# Minibinder substitutions against a CBS domain-containing protein

The target was a CBS domain-containing protein from Actinomycetota.

Target sequence: MRGPASGPASTLPAMRLGDLVGKGPFSCGPETTLTEAAQAMAESDLGSLAVVEGTVLLGLVTERDLRNAIARGLDLDTTTVRQVMGADPDTFDPDLDVWDAAAWIAESGYRHLPVVDEEGMLLGVVSLRDLLKSLVDTV

Starting binder sequence: SRRVRVKVEPILTKDQDPADYYVLVVYKDGTSEEVPATVKKEPVPGDPDMARFTYVMEVDLDKVLSVEVRKKGTDIKQIFLPDNLEEV

Structure prediction before any mutation:
């Protein structure tokens, strides 16, 4: 049985959230229907979408939100992401170290980390899956 | 003004059609315009369900706030900030 990697900073390249965001985060406007959001998540293989107006982040809609909408009996063709999204999410600095991000997830239950620049412009959304995949692929 | 050729490279599932998307350039003055772009669809090494969609267009880098690759008929988009525009 093997424990976690010894000395996380001693033998591994430094990794920051900005390294994981990719280029061109997927997003939608607040009046996007739940059906459209589900289609976009499937088409991009993503578990969440940023909800934006212009480049300003309004919220985050996730597969969990879609599941909960279905459980509530909402009409996916007329219900909008604004109506179900997590509004005003916490945001994260691209310079945050990935091990510190992992600690935030462990303490808070966050599963998607919106990353914004100093001006508040959305750079991307890092999922728990993205974080774990990055750590595994580095080793 | 400085017009250059740039690329953006969304990654989508391999069954998606690049013709279902279009490129919108958003300017610092708040205006926007759809621009012509060429596109190539290529497999992603190591990920057989995904494809890379490489869109190439001309933009004036002095004026551009962002480039959006948008799905026709929806408000679904990828937003590329100037630091993510690769000159070609």
């Amino acid at each position: 049985m093997r424990g976690p990697a010894s000395g996380p900073a001693s033998t591994l390249p430094a990794m920051r959230l900005g390294d994981l965001v990719g280029k061109g985060p997927f997003s939608c406007g607040p009046e996007t229907t739940l059906t459209e959001a589900a289609q976009a998540m499937a088409e991009s293989d993503l578990g969440s979408l940023a909800v934006v107006e212009g480049t300003v982040l309004l919220g985050l809609v996730t597969e969990r939100d879609l599941r909960n909408a279905i459980a509530r009996g909402l009409d996916l063709d007329t219900t909008t992401v604004r109506q179900v999204m997590g509004a005003d999410p916490d945001t994260f600095d691209p310079d945050l170290d990935v091990w510190d991000a992992a600690a935030w997830i462990a303490e808070s239950g966050y599963r998607h980390l919106p990353v914004v620049d100093e001006e508040g412009m959305l750079l991307g959304v890092v999922s728990l899956r993205d974080l774990l995949k990055s750590l595994v692929d580095t080793v | 003004s400085r017009r250059v050729r740039v690329k953006v490279e969304p990654i989508l599932t391999k069954d998606q059609d690049p013709a279902d998307y279009y490129v919108l350039v958003v300017y610092k003055d708040g205006t926007s315009e759809e621009v012509p772009a060429t596109v190539k669809k290529e497999p992603v090494p190591g990920d057989p369900d995904m494809a890379r969609f490489t869109y190439v267009m001309e933009v004036d880098l002095d004026k551009v706030l962002s480039v959006e690759v948008r799905k026709k008929g929806t408000d679904i988009k990828q937003i590329f900030l100037p630091d993510n525009l690769e000159e070609v």

All structures and binding effects described here were predicted by computation, and none was measured experimentally.

## Mutant 1: K71->Y and D75->F

With K71->Y and D75->F, the binder came out far behind the starting sequence in the prediction. Binder K71 had formed a salt bridge with target E43, and loop residue D75 had hydrogen-bonded to the backbone of target G29. The mutant could not be placed reliably on the target, so losing these polar anchors is only a possible explanation.

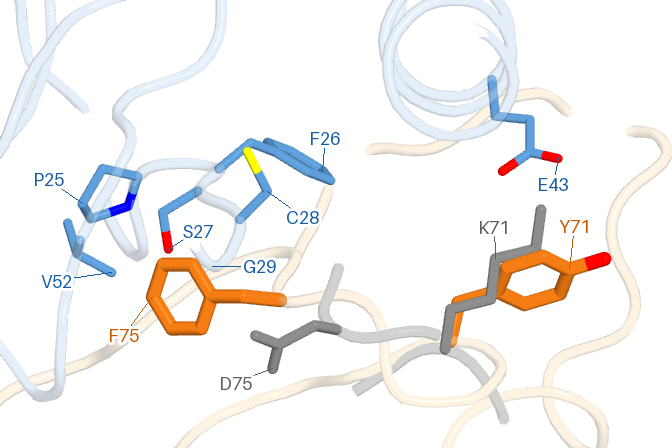
D75->F and K71->Y overlaid on the earlier design's pose near target G29 and E43, with old side chains gray, new ones orange and target residues blue. Only one of the repeated predictions is pictured each time, with dashes for its possible hydrogen bonds; the text goes by what most predictions agree on, which may be fewer bonds.

## Mutant 2: M50->R and K77->M

M50->R and K77->M together raised the predicted affinity. On binder strand 5, M50 had merely rested against target D45, whereas arginine formed a salt bridge with it and hydrogen-bonded to the backbone of target S44. On strand 7, M77 kept the backbone pairing with target S27 and added packing on S27 and C28. Charge pairing and nonpolar packing may both have helped, despite some lost contacts at binder L12 and T13. This mutant became the parent sequence.

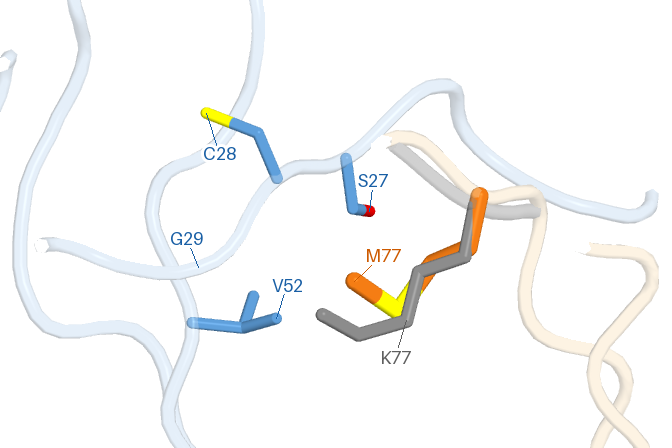
K77->M beside target S27 and C28.

## Mutant 3: T13->Y and G73->K

The mutant carrying T13->Y and G73->K was expected to be a weaker binder than the parent sequence. On strand 1, tyrosine spread across target E43, S44 and D45 but lacked threonine's hydrogen bond to the E43 backbone. Binder R50 also lost its bond to target S44, perhaps through crowding. Position 73 only grazed target E36 with either residue.

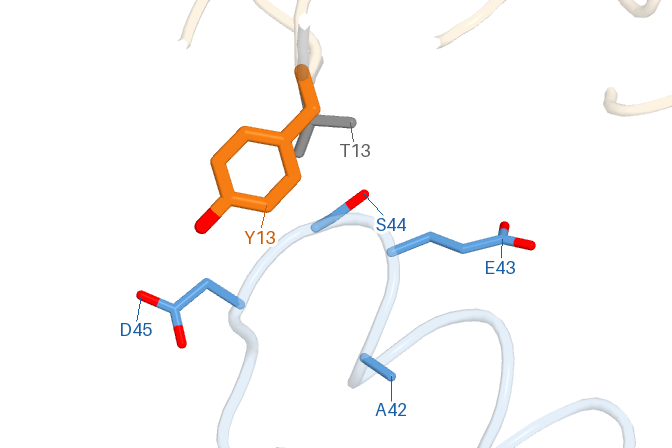
T13->Y next to target E43, S44 and D45.

## Mutant 4: Q78->S and I79->M

Predicted affinity was lower with Q78->S and I79->M, both on strand 7. Serine still hydrogen-bonded to the backbone of target G24 and touched F26, but no longer packed on G24. M79 paired with the backbone of target P25 and traded packing on S27 for T55 and L122. The new contacts apparently did not offset the losses, which included binder N84's contact with target K23.

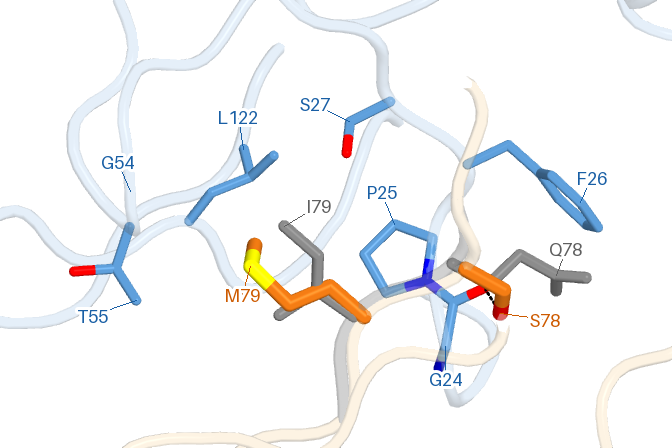
Q78->S and I79->M near target G24, F26, T55 and L122.

## Mutant 5: T74->N and F80->Y

T74->N and F80->Y left the prediction about level, and the parent sequence was retained. In the binder loop, asparagine sat more closely against target E36 than threonine had. Y80 lay on target K23 and G24 just as phenylalanine did, suggesting that the ring mattered and the added hydroxyl was simply tolerated.

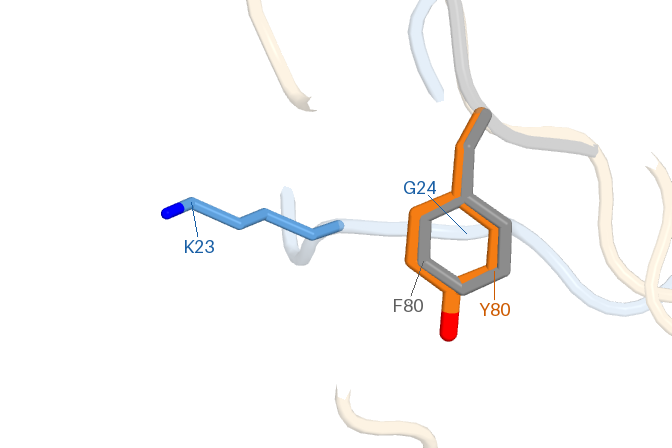
F80->Y beside target K23 and G24.

## Mutant 6: I79->V and F80->M

The pair I79->V and F80->M came out behind in the prediction. The shorter valine gave up packing on target S27, although its backbone bonded to P25. M80 still touched target K23 and G24. A flexible chain may cover that backbone less well than a flat ring, but the two substitutions could not be separated.

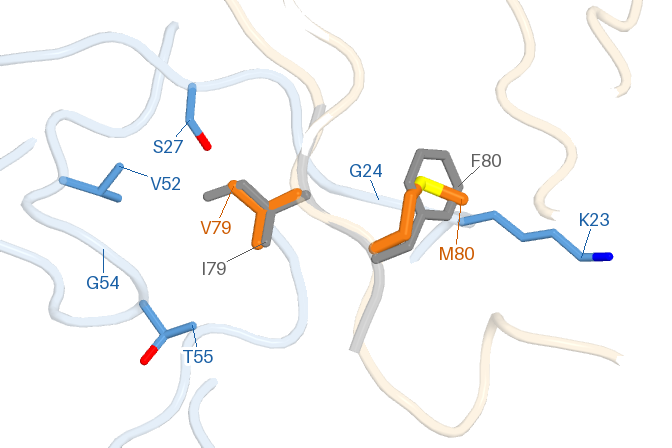
I79->V and F80->M near target K23, G24 and S27.

## Mutant 7: I76->V

I76->V made no appreciable difference to predicted affinity and was not kept. At the start of strand 7, both side chains packed against A40 on a target helix. Isoleucine's extra carbon therefore seemed dispensable for this small nonpolar contact.

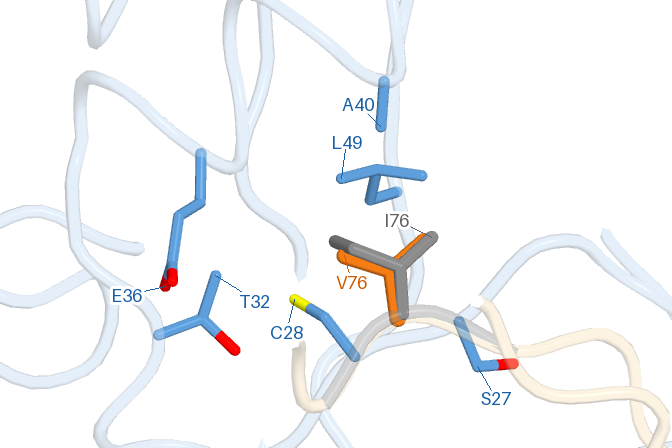
I76->V facing target A40.

## Mutant 8: P10->Q

P10->Q put the binder ahead in the prediction. Proline on strand 1 had no persistent target contact, and glutamine only brushed target F26. Nearby, however, binder L12 regained its packing on target S44, and T13 its backbone pairing with E43, while R50 lost its bond to S44. Proline lacks a backbone NH and fits poorly in strands, so its removal may have let this strand settle against the target. Q10 joined R50 and M77 in the parent sequence.

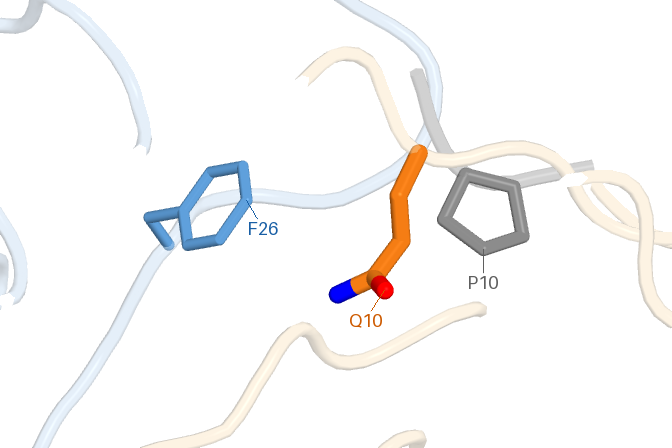
P10->Q near target F26.

## Mutant 9: R50->Y and Q78->E

A weaker binder was expected after R50->Y and Q78->E. Tyrosine hydrogen-bonded to target D45 but could not replace the salt bridge. E78 stayed on target F26 and lost contact with G24, plausibly because a carboxylate, unlike glutamine's amide, cannot donate a hydrogen bond to a backbone carbonyl.

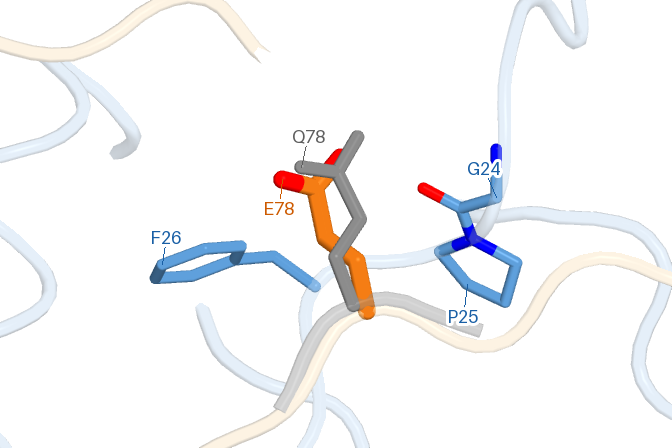
Q78->E alongside target G24, P25 and F26.

## Mutant 10: M77->W and L81->R

M77->W with L81->R gave a lower predicted affinity than the parent sequence. Tryptophan kept methionine's contacts and extended to target G29 and V52. In the loop after strand 7, R81 stayed on target M121 and added a hydrogen bond to the L122 backbone. Binder F80 slipped off target G24, but the contacts mostly grew and did not readily explain the result.

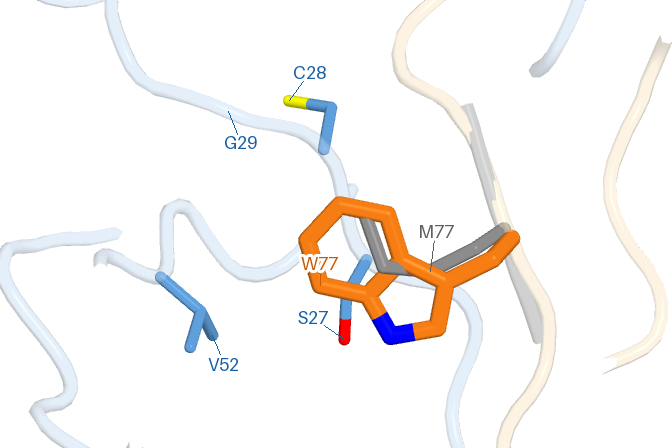
M77->W among target S27, C28, G29 and V52.

## Mutant 11: S32->T

Predicted affinity was essentially unchanged by S32->T. Neither residue at this position on binder strand 3 made a lasting contact with the target, consistent with a conservative change outside the interface. The parent sequence kept S32.

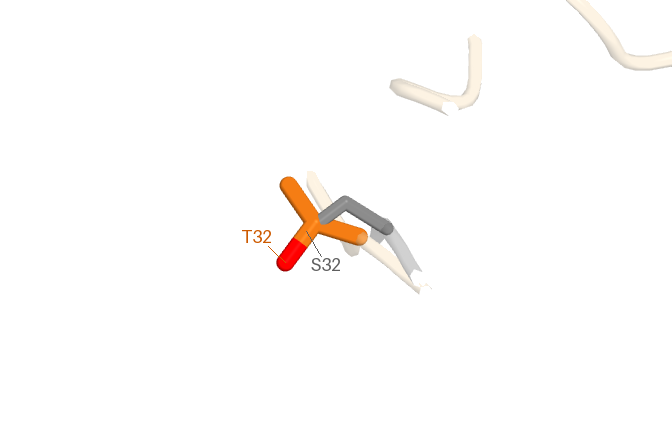
S32->T, with no target residue close enough to be drawn.

## Mutant 12: Q16->H and I79->Y

Q16->H and I79->Y left the mutant behind in the prediction. Loop residue Q16 had packed on target E43, which histidine scarcely reached. Y79 kept the backbone pairing with target P25, packed on P25 and L122, and hydrogen-bonded to the L122 backbone. Binder M77, however, lost its packing on target S27 and C28, so the larger ring may have disturbed a useful neighbor.

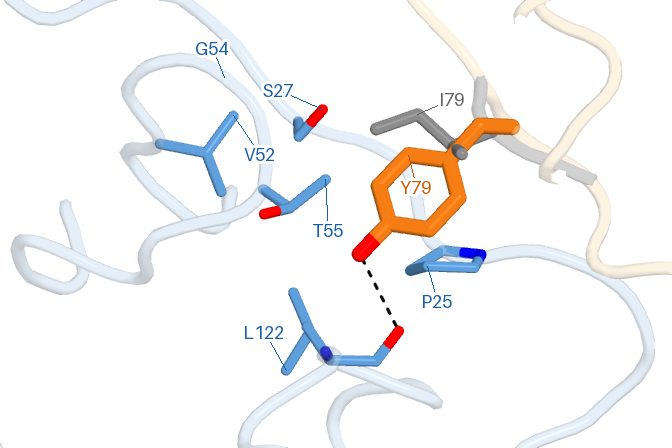
I79->Y near target P25, S27 and L122.

## Mutant 13: D75->Y

D75->Y alone was enough to lower predicted affinity. The backbone bond to target G29 survived, but tyrosine packed on target E31 instead of G29. The compact aspartate probably suited this close approach of binder and target loops better than a bulky ring.

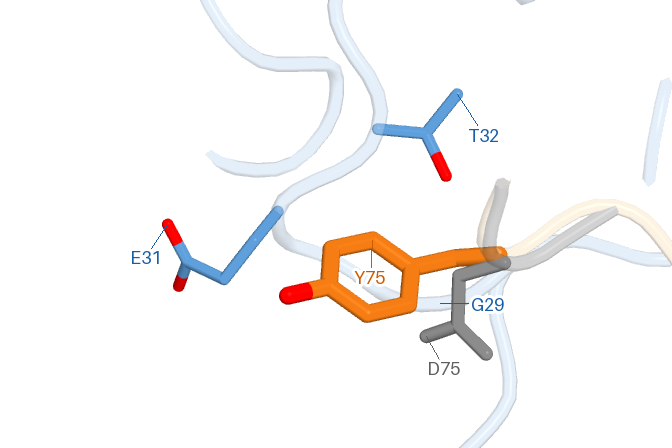
D75->Y beside target G29, E31 and T32.

## Mutant 14: F80->A and N84->S

Combining F80->A and N84->S produced what was expected to be a much weaker binder. F80 had covered target K23 and G24, and loop residue N84 had lightly touched G22 through G24. Neither smaller residue held a contact, and binder Q78 also stopped packing on G24. Uncovering this target loop was the likely cost.

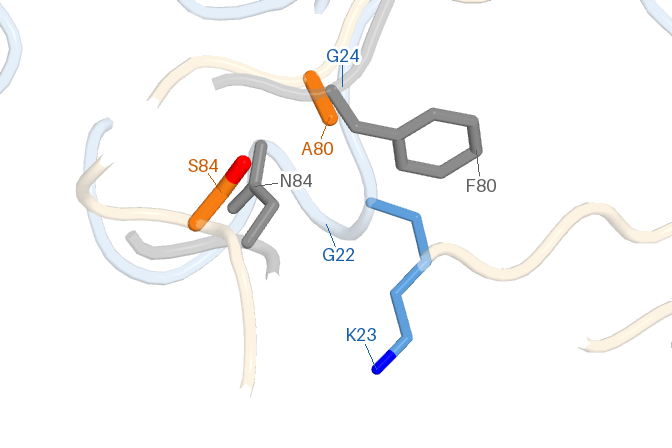
F80->A and N84->S opposite target G22, K23 and G24.

## Mutant 15: R50->N and M77->Y

The prediction placed R50->N with M77->Y far behind the parent sequence. Short, neutral asparagine lost the salt bridge and hardly reached target D45. Y77 reproduced methionine's contacts with target S27 and C28, although binder F80 left G24, as it had with W77. The missing charge pair was a plausible cause, and ring bulk at position 77 may have added to it.

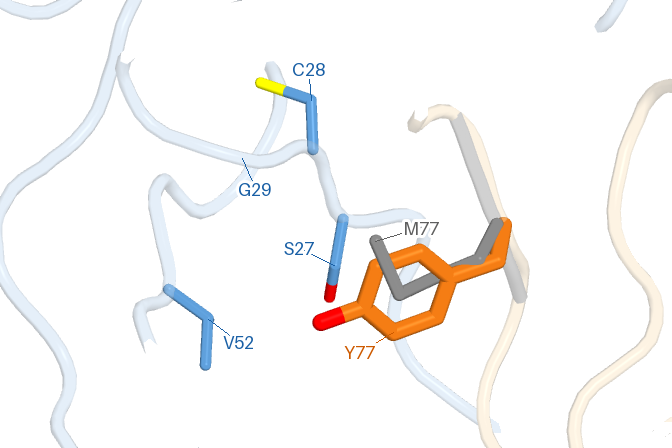
M77->Y against target S27 and C28.

## Mutant 16: L65->W and F80->D

For L65->W and F80->D, predicted affinity was lower. On strand 6, leucine had only skimmed target M121, whereas tryptophan packed on it and hydrogen-bonded to target T55. D80 replaced the ring's packing on target K23 and G24 with a hydrogen bond to the G24 backbone, while binder Q78 lost its own bond there. This again suggested a preference for an aromatic residue at position 80.

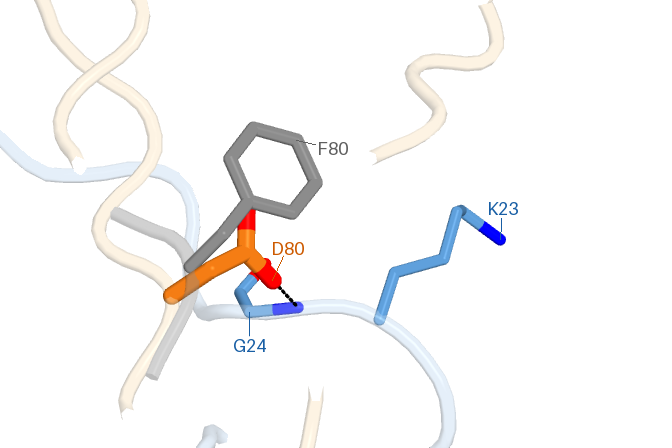
F80->D near target K23 and G24.

## Mutant 17: K14->A and N84->R

K14->A and N84->R yielded a binder expected to be stronger. Loop position 14 had no sustained target contact before or after. Where N84 had only grazed the target, arginine packed on K23 and hydrogen-bonded to the backbones of G22 and K23. Its long reach and hydrogen-bond donors suit exposed loop carbonyls, making it the likelier contributor, though it was not tested alone. Both substitutions entered the parent sequence.

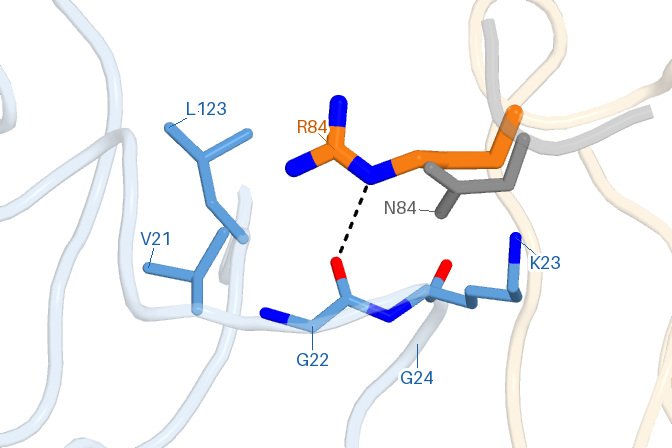
N84->R beside target G22, K23 and G24.

## Mutant 18: M77->A and R84->D

With M77->A and R84->D, the binder fell behind in the prediction. Alanine preserved backbone bonding to target S27 but lost the packing on S27 and C28, and binder I79 also left S27. D84 still touched target K23, yet lacked arginine's backbone hydrogen bonds and formed no salt bridge with the lysine. Either loss could have contributed.

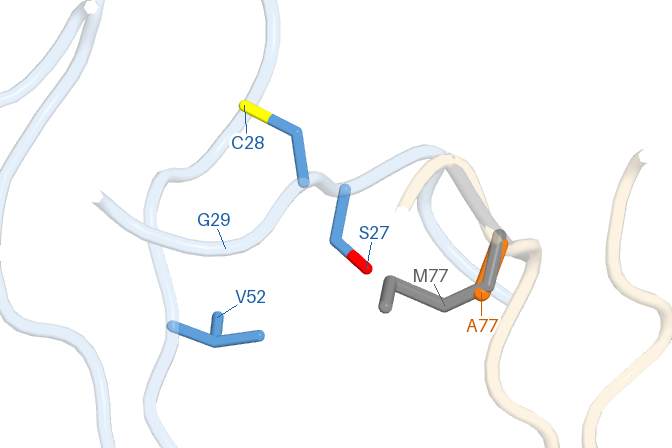
M77->A near target S27 and C28.

## Mutant 19: Q16->Y and D75->K

Predicted affinity was far lower with Q16->Y and D75->K. Tyrosine packed on target E43, as glutamine had. K75 kept the backbone bond to target G29 and gained a salt bridge with E31, but stopped packing on G29. That shift resembled the one seen with Y75, hinting that long side chains fit poorly here, although the contacts did not account for so large a drop.

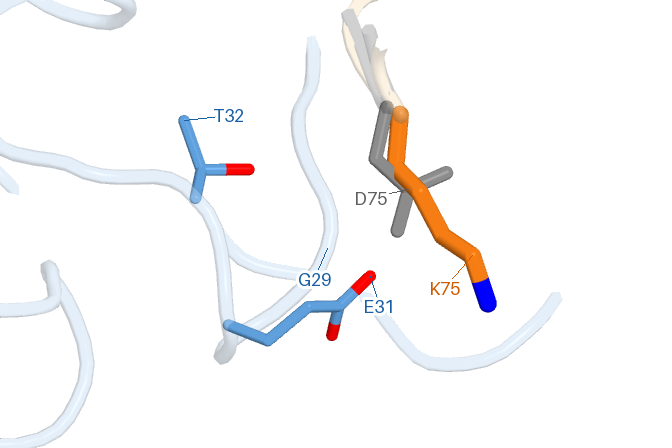
D75->K next to target G29 and E31.

## The resulting design

Mutant 17 was the best design overall, carrying P10->Q, K14->A, M50->R, K77->M and N84->R. It came out far ahead of the starting sequence in the prediction, with a confidently modelled interface.

Final binder sequence: SRRVRVKVEQILTADQDPADYYVLVVYKDGTSEEVPATVKKEPVPGDPDRARFTYVMEVDLDKVLSVEVRKKGTDIMQIFLPDRLEEV

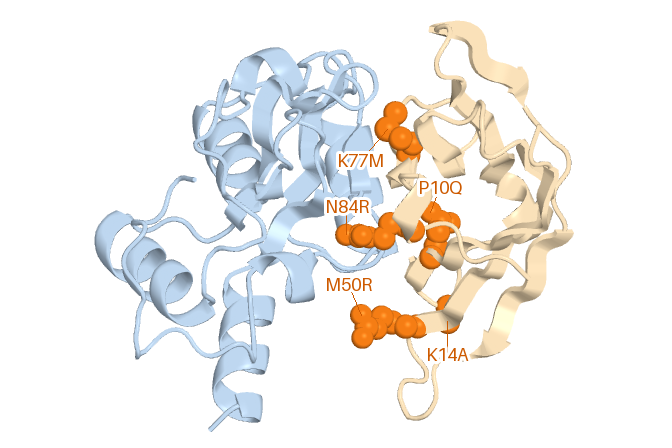
The final complex, with the target pale blue, the binder pale orange and side chains that differ from the start shown as orange spheres.

## What the target wants from a binder

The predictions favor a binder strand running along target P25 to G29, held by backbone hydrogen bonds from binder D75, M77 and I79. They favor compact aspartate at 75, isoleucine or valine at 76 against target A40, and medium-sized nonpolar side chains at 77 and 79, specifically methionine and isoleucine. Over the target's G22 to G24 loop, they favor glutamine at 78, an aromatic ring at 80 and arginine at 84. Binder E86 also pairs with target K23, and L81 rests on target M121.

At the acidic patch formed by target E43 and D45, the predictions favor keeping the positive charges of binder K71 and R50. Binder L12, T13 and Q16 complete this region, helped by glutamine in place of proline at position 10.

The predictions disfavor bulky residues at 75, removal of the ring at 80, neutral residues at 50 and large rings at 13, 77 or 79. Most of these preferences are inferred from paired substitutions, so individual contributions remain uncertain. Extra contacts alone were a poor guide, since several mutants that reached new target residues still came out behind in the prediction.